Side-chain changes in a minibinder against a cyprinid adhesion receptor

The target is adhesion G protein-coupled receptor E3-like from Cyprinidae, the carp family, and the sequence may represent a single domain.

Target sequence: MVGPQVTLEKISRLETRSSAMDIDLIGIAKNNNERSAAVAFMSYNTMENLLKPDFFYTPKDTIKTMMSTVISATLPKTTNTKLTKPVNFTLRHIREFDPSGSLFCVYWNISEWIVDGCSVLKNHTTSSYTVCSCDHLSTFALIMQTSRRQSEVQNISSEH

Starting binder, 64 residues: MTREERAERAERNRRIFHRILREAKGLKGMPIEEARRELERIKARAIANGFDPDEEYLFLEEFA

Predicted structure:
């Protein structure tokens, strides 16, 4: 019953071979004195080998797999970095996707990968890529967590 | 390579990574033409530190 909204906001999209970013850059521009905004988007193909998923701290006995390249986004010109809408990232999987695993959209915070302010858009996730939605710009990656199912965990009772 | 040698290499690589990320974060607030030049310098420094030359750096400006 509700008709379409007449305001169709243009979402800016930047693409690399292994990733994409969708950002409401026009919305940010409206808040700037010159009515313009810019974004720098960087993809680092080899950096996932430096920032291993070991720095995503979760409960013991899980396997963490880096599932994407590392990407960064930064706003030149703009001092107020509060986003008008969440930014979305499409991250192509660089490792085999395990449907039994859990995917986490993470950002790097000084010394560790953190999930705060980011989420996976499950209705847009496939075996080939994941869409992350985050409320801020930072350095991001995709990490998959799987159980150590190769062990005989179900035969061992927990005493705690 | 020993476990200790791997740990030392990983720590050195983390320091390099932090520097590159700090440089990228430093683009925040820069005038447009300055930011474009600095992005090229960040790319050159990444390559000099052994990062994959297939890295892609993009820059987009929009007007309201």
């Amino acid at each position: 019953m509700v008709g379409p909204q007449v305001t169709l906001e243009k979402i800016s999209r930047l693409e690399t071979r292994s990733s994409a970013m969708d950002i409401d850059l026009i919305g940010i521009a409206k808040n700037n004195n010159e009515r313009s905004a810019a974004v720098a988007f960087m993809s680092y193909n080899t950096m996932e080998n430096l920032l291993k998923p070991d720095f995503f701290y979760t409960p013991k006995d899980t396997i963490k797999t880096m599932m994407s390249t590392v990407i960064s986004a930064t706003l030149p010109k703009t001092t107020n970095t509060k986003l008008t809408k969440p930014v979305n990232f499409t991250l192509r999987h660089i490792r085999e996707f395990d449907p039994s695993g859990s995917l986490f959209c993470v950002y790097w915070n000084i010394s560790e990968w953190i999930v705060d302010g980011c989420s996976v858009l499950k209705n847009h996730t496939t075996s080939s890529y994941t869409v992350c939605s985050c409320d801020h710009l930072s350095t991001f990656a995709l990490i998959m967590q799987t159980s150590r199912r190769q062990s005989e965990v179900q035969n061992i009772s927990s005493e705690h | 390579m020993t476990r200790e040698e791997r740990a030392e290499r990983a720590e050195r690589n983390r320091r390099i990574f932090h520097r590159i990320l700090r440089e990228a974060k430093g683009l925040k607030g820069m005038p447009i033409e300055e930011a474009r030049r600095e992005l090229e310098r960040i790319k050159a420094r990444a390559i000099a530190n052994g990062f994959d030359p297939d890295e892609e750096y993009l820059f987009l400006e929009e007007f309201a």

The target site comprises strands Ser12–Thr16 and Ser36–Tyr44, helical residues including Leu25, Ile26, Met47 and Leu50, and nearby Arg17, Lys77 and Trp108. The binder presents two helices and a terminal strand, which pairs with the target's Ser36–Tyr44 strand.

All structures and binding outcomes here are predictions, not measurements. Every change is in the binder, and each variant is built from and compared with the reference, the best design so far.

1. Ile20Val/Phe59Val shortens two hydrophobic side chains. Helical Ile20 touches target Tyr44 and Met47, and Phe59, on the strand, touches target Ala38, Ala40 and Pro76. The calculation rates the variant about equal, so the reference stays. Val20 keeps both partners and Val59 only Ala40, suggesting that the ring at 59 is dispensable.

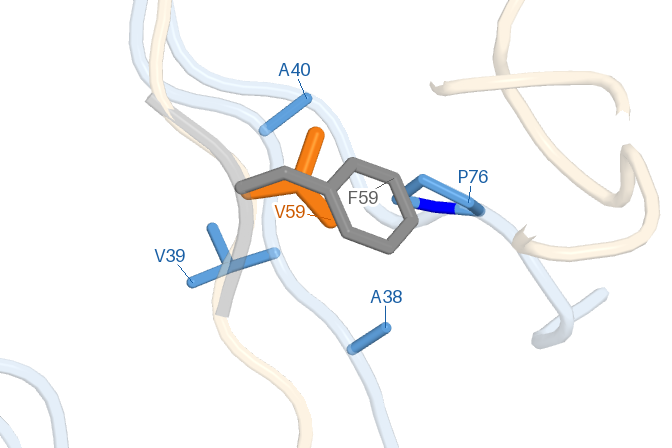
Phe59Val near target Ala38, Ala40 and Pro76, with the old side chain gray, the new one orange and target residues blue. These views use one predicted model apiece and draw its polar contacts as dashes; some don't hold up in repeat predictions, and the text doesn't count them.

2. Tyr57Phe/Leu58Lys alters the strand, where Tyr57 lies against target Met42 and Tyr44, and Leu58 against target Leu14, Glu15, Thr16 and Phe41. The variant is expected to be a stronger binder and becomes the reference. Phe57 keeps the same partners without a hydroxyl, while Lys58 retains Leu14, Glu15 and the backbone bond to Phe41. A positive charge near Glu15 may help, but neither change is tested alone.

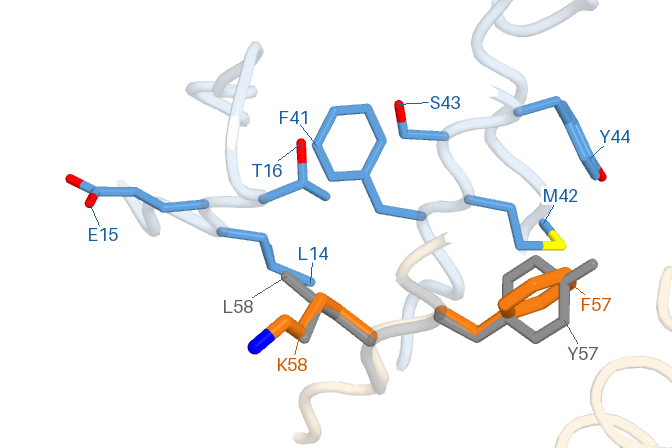
Tyr57Phe/Leu58Lys with target Leu14, Glu15, Met42 and Tyr44.

3. Glu56Lys/Leu60Phe/Glu62Asp spans the strand. Glu56 forms a salt bridge with target Arg17, Leu60 touches target Leu14 and Leu25, and Glu62 hydrogen-bonds to target Ser12 and rests on Leu25 and Ile26. The calculation disfavors this variant. The strand slips by two residues, pairing positions 56, 60 and 62 with target Phe41, Ala37 and Arg35, and binder Phe57 leaves its hydrophobic partners. Reversing the charge beside Arg17 may contribute to the slip.

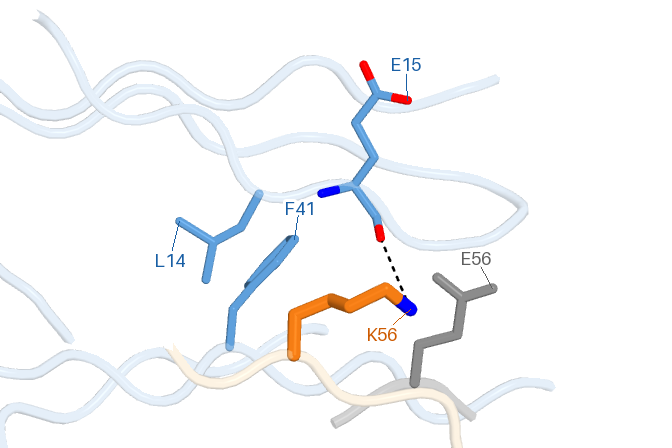
Glu56Lys near target Leu14, Glu15 and Phe41, with the old binder superimposed on the new pose.

4. Leu60Tyr/Glu62Trp puts aromatic rings at the strand positions that pair with target Val39 and Ala37. The variant is expected to be a much weaker binder. Tyr60 now pairs with Ala37 and Trp62 with target Arg35, and the rings meet the target helix around Ile26. Together they appear to pull the strand out of register.

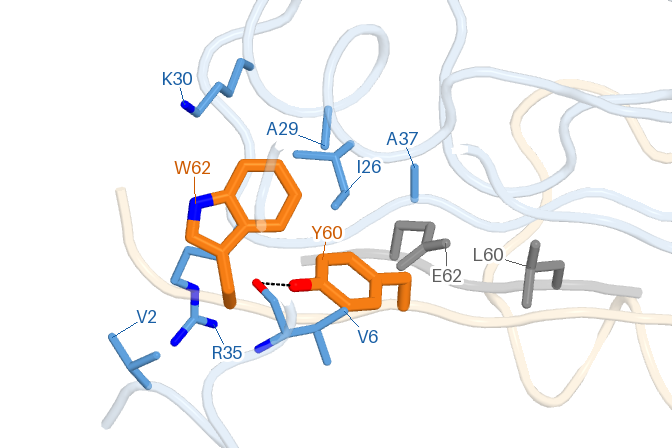
Leu60Tyr/Glu62Trp near target Ile26, Arg35 and Ala37, with the old binder superimposed on the new pose.

5. Lys58Ile/Leu60Glu/Glu62Asp replaces strand residues touching target Leu14 and Glu15, Leu14 and Leu25, and Ser12, Leu25 and Ile26, respectively. It is strongly disfavored by the calculation. Backbone pairing survives, but Glu60 loses Leu25 and the shorter Asp62 no longer bonds to Ser12. An acid against hydrophobic Leu14 is a plausible cost, as is losing the lysine near Glu15.

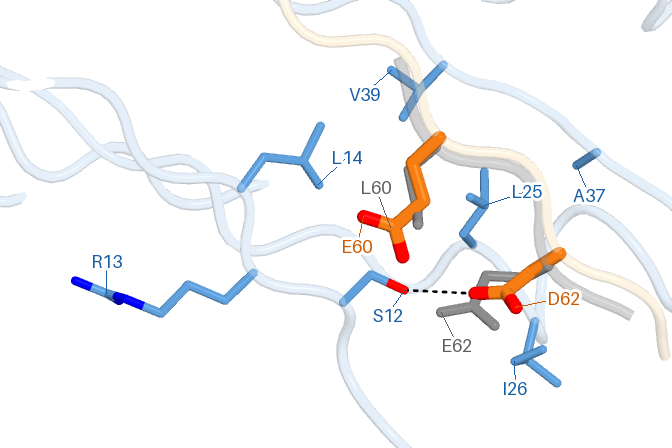
Leu60Glu/Glu62Asp with target Ser12, Leu14, Leu25 and Ile26.

6. Asn13Leu/Phe59Met/Leu60Arg changes a first-helix contact with target Leu50, the ring over target Ala40 and Pro76, and the leucine beside target Leu14 and Leu25. The calculation favors the variant, making it the new reference. Leu13 gives Leu50 a nonpolar partner, Met59 makes only light contact, and Arg60 lies along Leu14 while hydrogen-bonding to the backbone of target Arg13. Positions 13 and 60 offer likely, though unseparated, explanations.

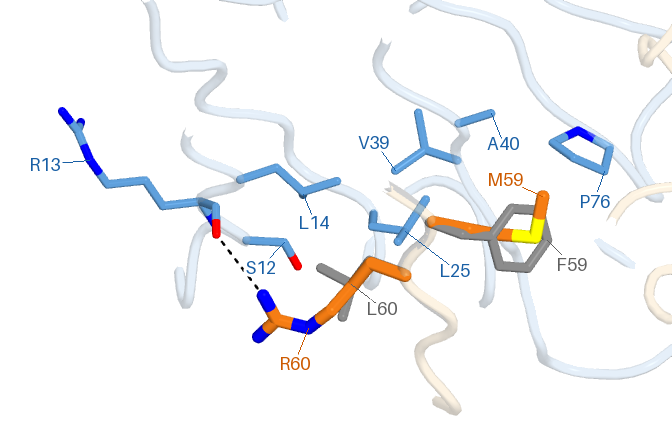
Phe59Met/Leu60Arg with target Arg13, Leu14, Ala40 and Pro76.

7. Ala46Val/Arg60Trp enlarges a second-helix residue that grazes target Met47 and replaces the arginine bonded to target Arg13. Predicted binding is essentially unchanged, and the reference stands. Val46 remains marginal, while Trp60 loses the Arg13 bond but keeps target Leu14 and Val39. That bond therefore seems optional, and a ring at 60 need not disturb the register.

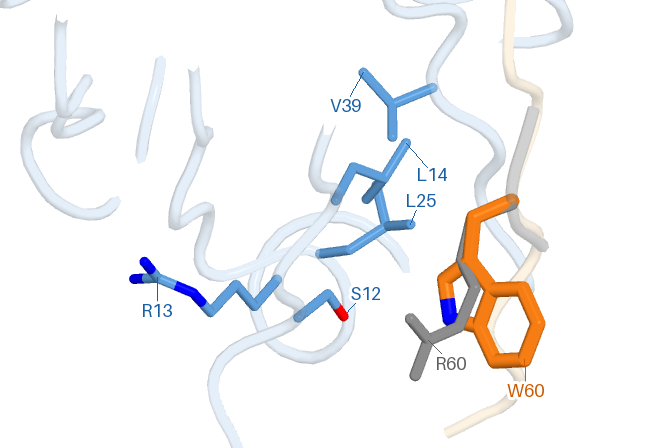
Arg60Trp with target Arg13, Leu14 and Val39.

8. Arg14Glu/Glu61Lys reverses two charges. Helical Arg14 rests on target Leu50, and Glu61, on the strand, touches target Ala38 and forms a salt bridge with Lys77. A much weaker binder is expected. Glu14 hardly reaches Leu50, and Lys61 keeps Ala38 but loses the bridge. Diminished packing and a positive charge near Lys77 could both be responsible.

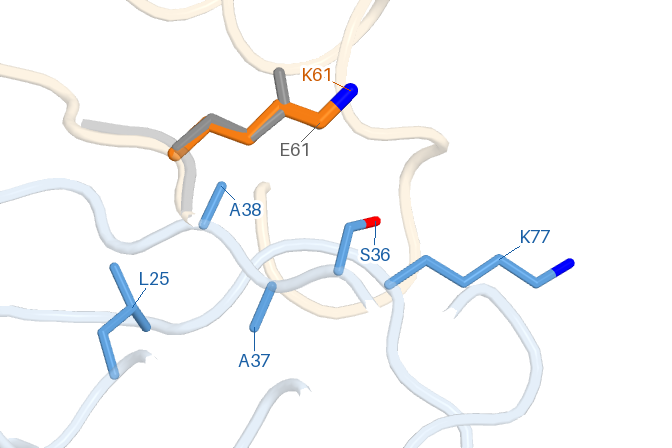
Glu61Lys with target Ala38 and Lys77.

9. Phe17Glu/Glu56Gln replaces a first-helix ring set among target Tyr44, Met47, Leu50, Leu51 and Val70, and the acid paired with target Arg17. The variant is disfavored by the calculation. Glu17 hydrogen-bonds to target Thr46 but retains only Met47 and Leu50 from that patch, and Gln56 keeps just its backbone bond to target Ser43. Lost hydrophobic burial and the missing salt bridge are both likely costs.

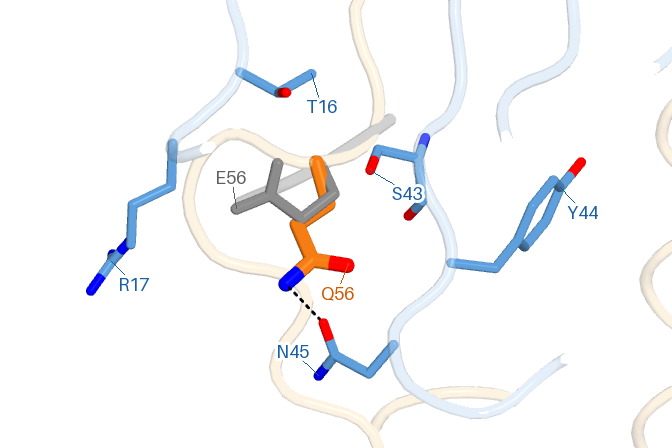
Glu56Gln with target Thr16, Arg17 and Ser43.

10. Phe51Val/Phe63Leu removes a loop ring touching target Met47 and Leu50 and a strand ring touching target Ser36. The variant is expected to be a weaker binder. Leu63 keeps Ser36, whereas Val51 touches target Tyr44 in place of its former partners. Valine is probably too short to cover that patch.

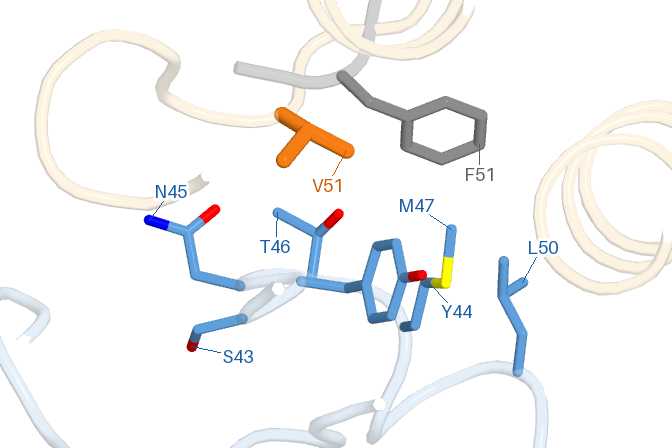
Phe51Val with target Tyr44, Met47 and Leu50.

11. Leu13Ser/Ala35Lys introduces polar side chains where the first helix meets target Leu50 and the second meets target Pro76. The calculation strongly disfavors it. The binder shifts, Lys35 reaches target Phe55 and Tyr57, and binder Phe17 loses target Leu50 and Leu51. Serine may cover Leu50 poorly, or lysine may not fit beside Pro76.

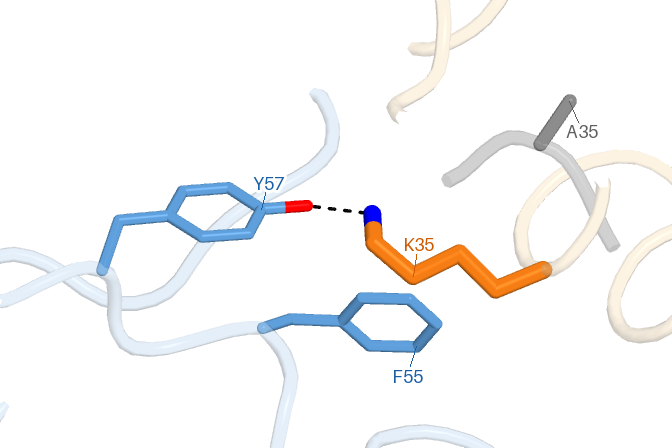
Ala35Lys near target Phe55 and Tyr57, with the old binder superimposed on the new pose.

12. Glu55Asp/Phe63Val shortens a loop acid that only brushes target Asn45 and removes the ring beside target Ser36. This variant is expected to be a stronger binder and is adopted as the reference. Asp55 hydrogen-bonds to the side chain and backbone of Asn45 and sits against target Ser43 and Tyr44, while Val63 makes little contact. Binder His18 also gains a hydrogen bond to target Trp108. The shorter acid probably fits better, although its effect is not isolated.

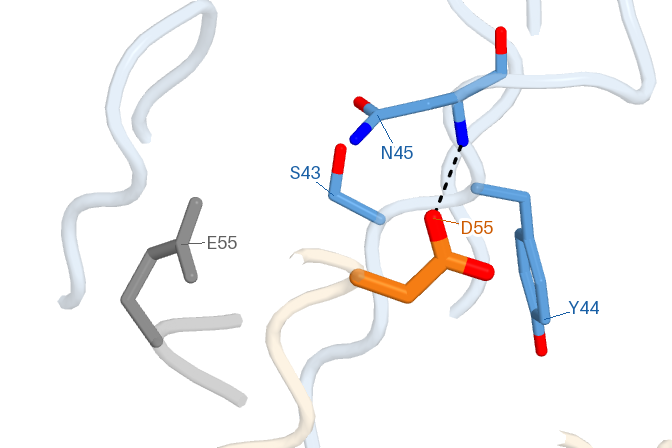
Glu55Asp near target Ser43, Tyr44 and Asn45, with the old binder superimposed on the new pose.

13. Lys25Gln/Phe57Thr changes a helical residue in slight contact with target Thr74 and the strand ring on target Met42 and Tyr44. The result is expected to be a much weaker binder. Gln25 has no stable partner, and Thr57 keeps only Met42. Lost aromatic packing against Tyr44 is the likelier cause.

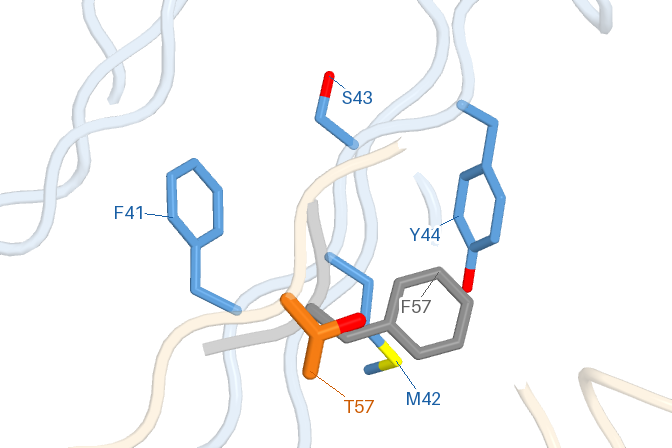
Phe57Thr with target Met42 and Tyr44.

14. Glu8Arg/Arg19Glu/Lys28Ala reverses two helical charges without stable target contacts and trims a loop lysine touching target Thr79. It is disfavored by the calculation. Arg8 and Glu19 remain uninvolved, and Ala28 only skims the target loop. Binder Gly29 and Met59 lose target Pro76, and binder His18 loses its Trp108 bond, but the contacts do not reveal which change is responsible.

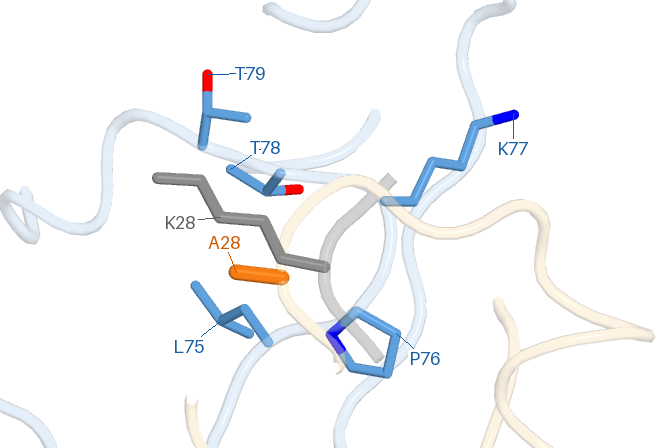
Lys28Ala beside target Leu75 through Thr79.

15. Asp52Gly/Glu56Gln/Arg60Trp replaces loop and strand side chains bonded to target Asn45, Arg17 and Arg13, respectively. The calculation strongly disfavors the combination. All three side-chain links disappear, though the backbone bonds at 56 and 60 persist. Because Trp60 is tolerated in variant 7, losing the acids probably matters more, and glycine may also loosen the loop.

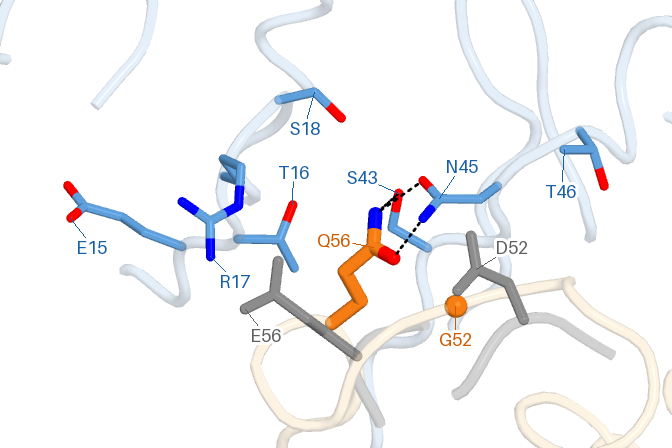
Asp52Gly/Glu56Gln with target Arg17, Ser43 and Asn45.

16. Ile32Leu/Phe51Tyr reshapes a second-helix residue touching target Ala38 and Lys77 and adds a hydroxyl to the loop ring on target Tyr44 and Met47. The variant is expected to be a much weaker binder. Leu32 loses Ala38, Tyr51 loses Tyr44, and binder Arg14, Phe17 and His18 also shed contacts. Close steric fit may matter at either position, though these losses only partly explain so large an effect.

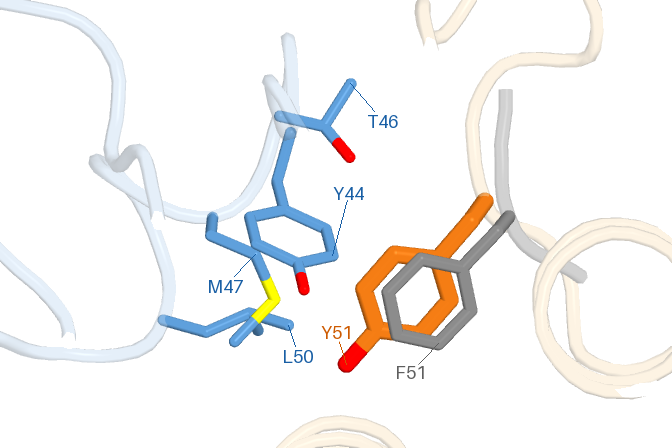
Phe51Tyr with target Tyr44, Met47 and Leu50.

Variant 12 is the best design overall, carrying Asn13Leu/Glu55Asp/Tyr57Phe/Leu58Lys/Phe59Met/Leu60Arg/Phe63Val. It is expected to be a much stronger binder than the start, and its interface is predicted with confidence.

Final binder: MTREERAERAERLRRIFHRILREAKGLKGMPIEEARRELERIKARAIANGFDPDDEFKMREEVA

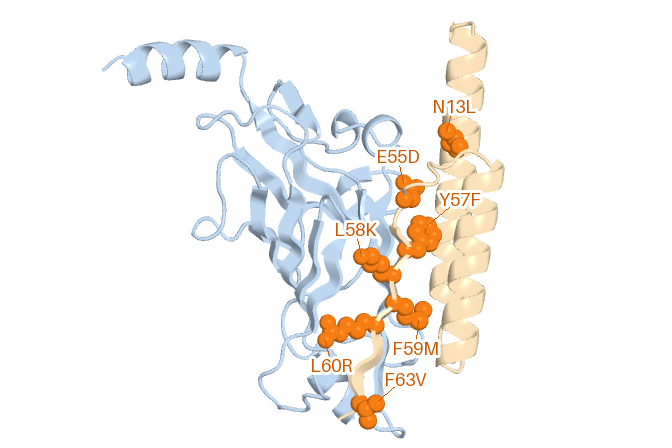
The final complex, with the target pale blue, the binder pale orange and side chains that differ from the start as orange spheres.

Although every variant combines changes, the predictions consistently favor a binder strand held in register along target Ala37–Ser43. They favor acids at binder positions 56 and 61, facing target Arg17 and Lys77, aspartates at 52 and 55 for target Asn45, and a glutamate at 62 that reaches target Ser12. The hydrophobic target surface of Met42, Tyr44, Met47 and Leu50 is best matched by phenylalanines at binder positions 17, 51 and 57, with Leu13 and Arg14 alongside.

Binder Lys58 suits target Glu15, and position 60 accepts arginine or tryptophan against target Leu14, while 59 and 63 need no ring. The calculation disfavors designs that remove or reverse the paired charges, place small or polar residues on the hydrophobic surface, or put rings at 60 and 62 together.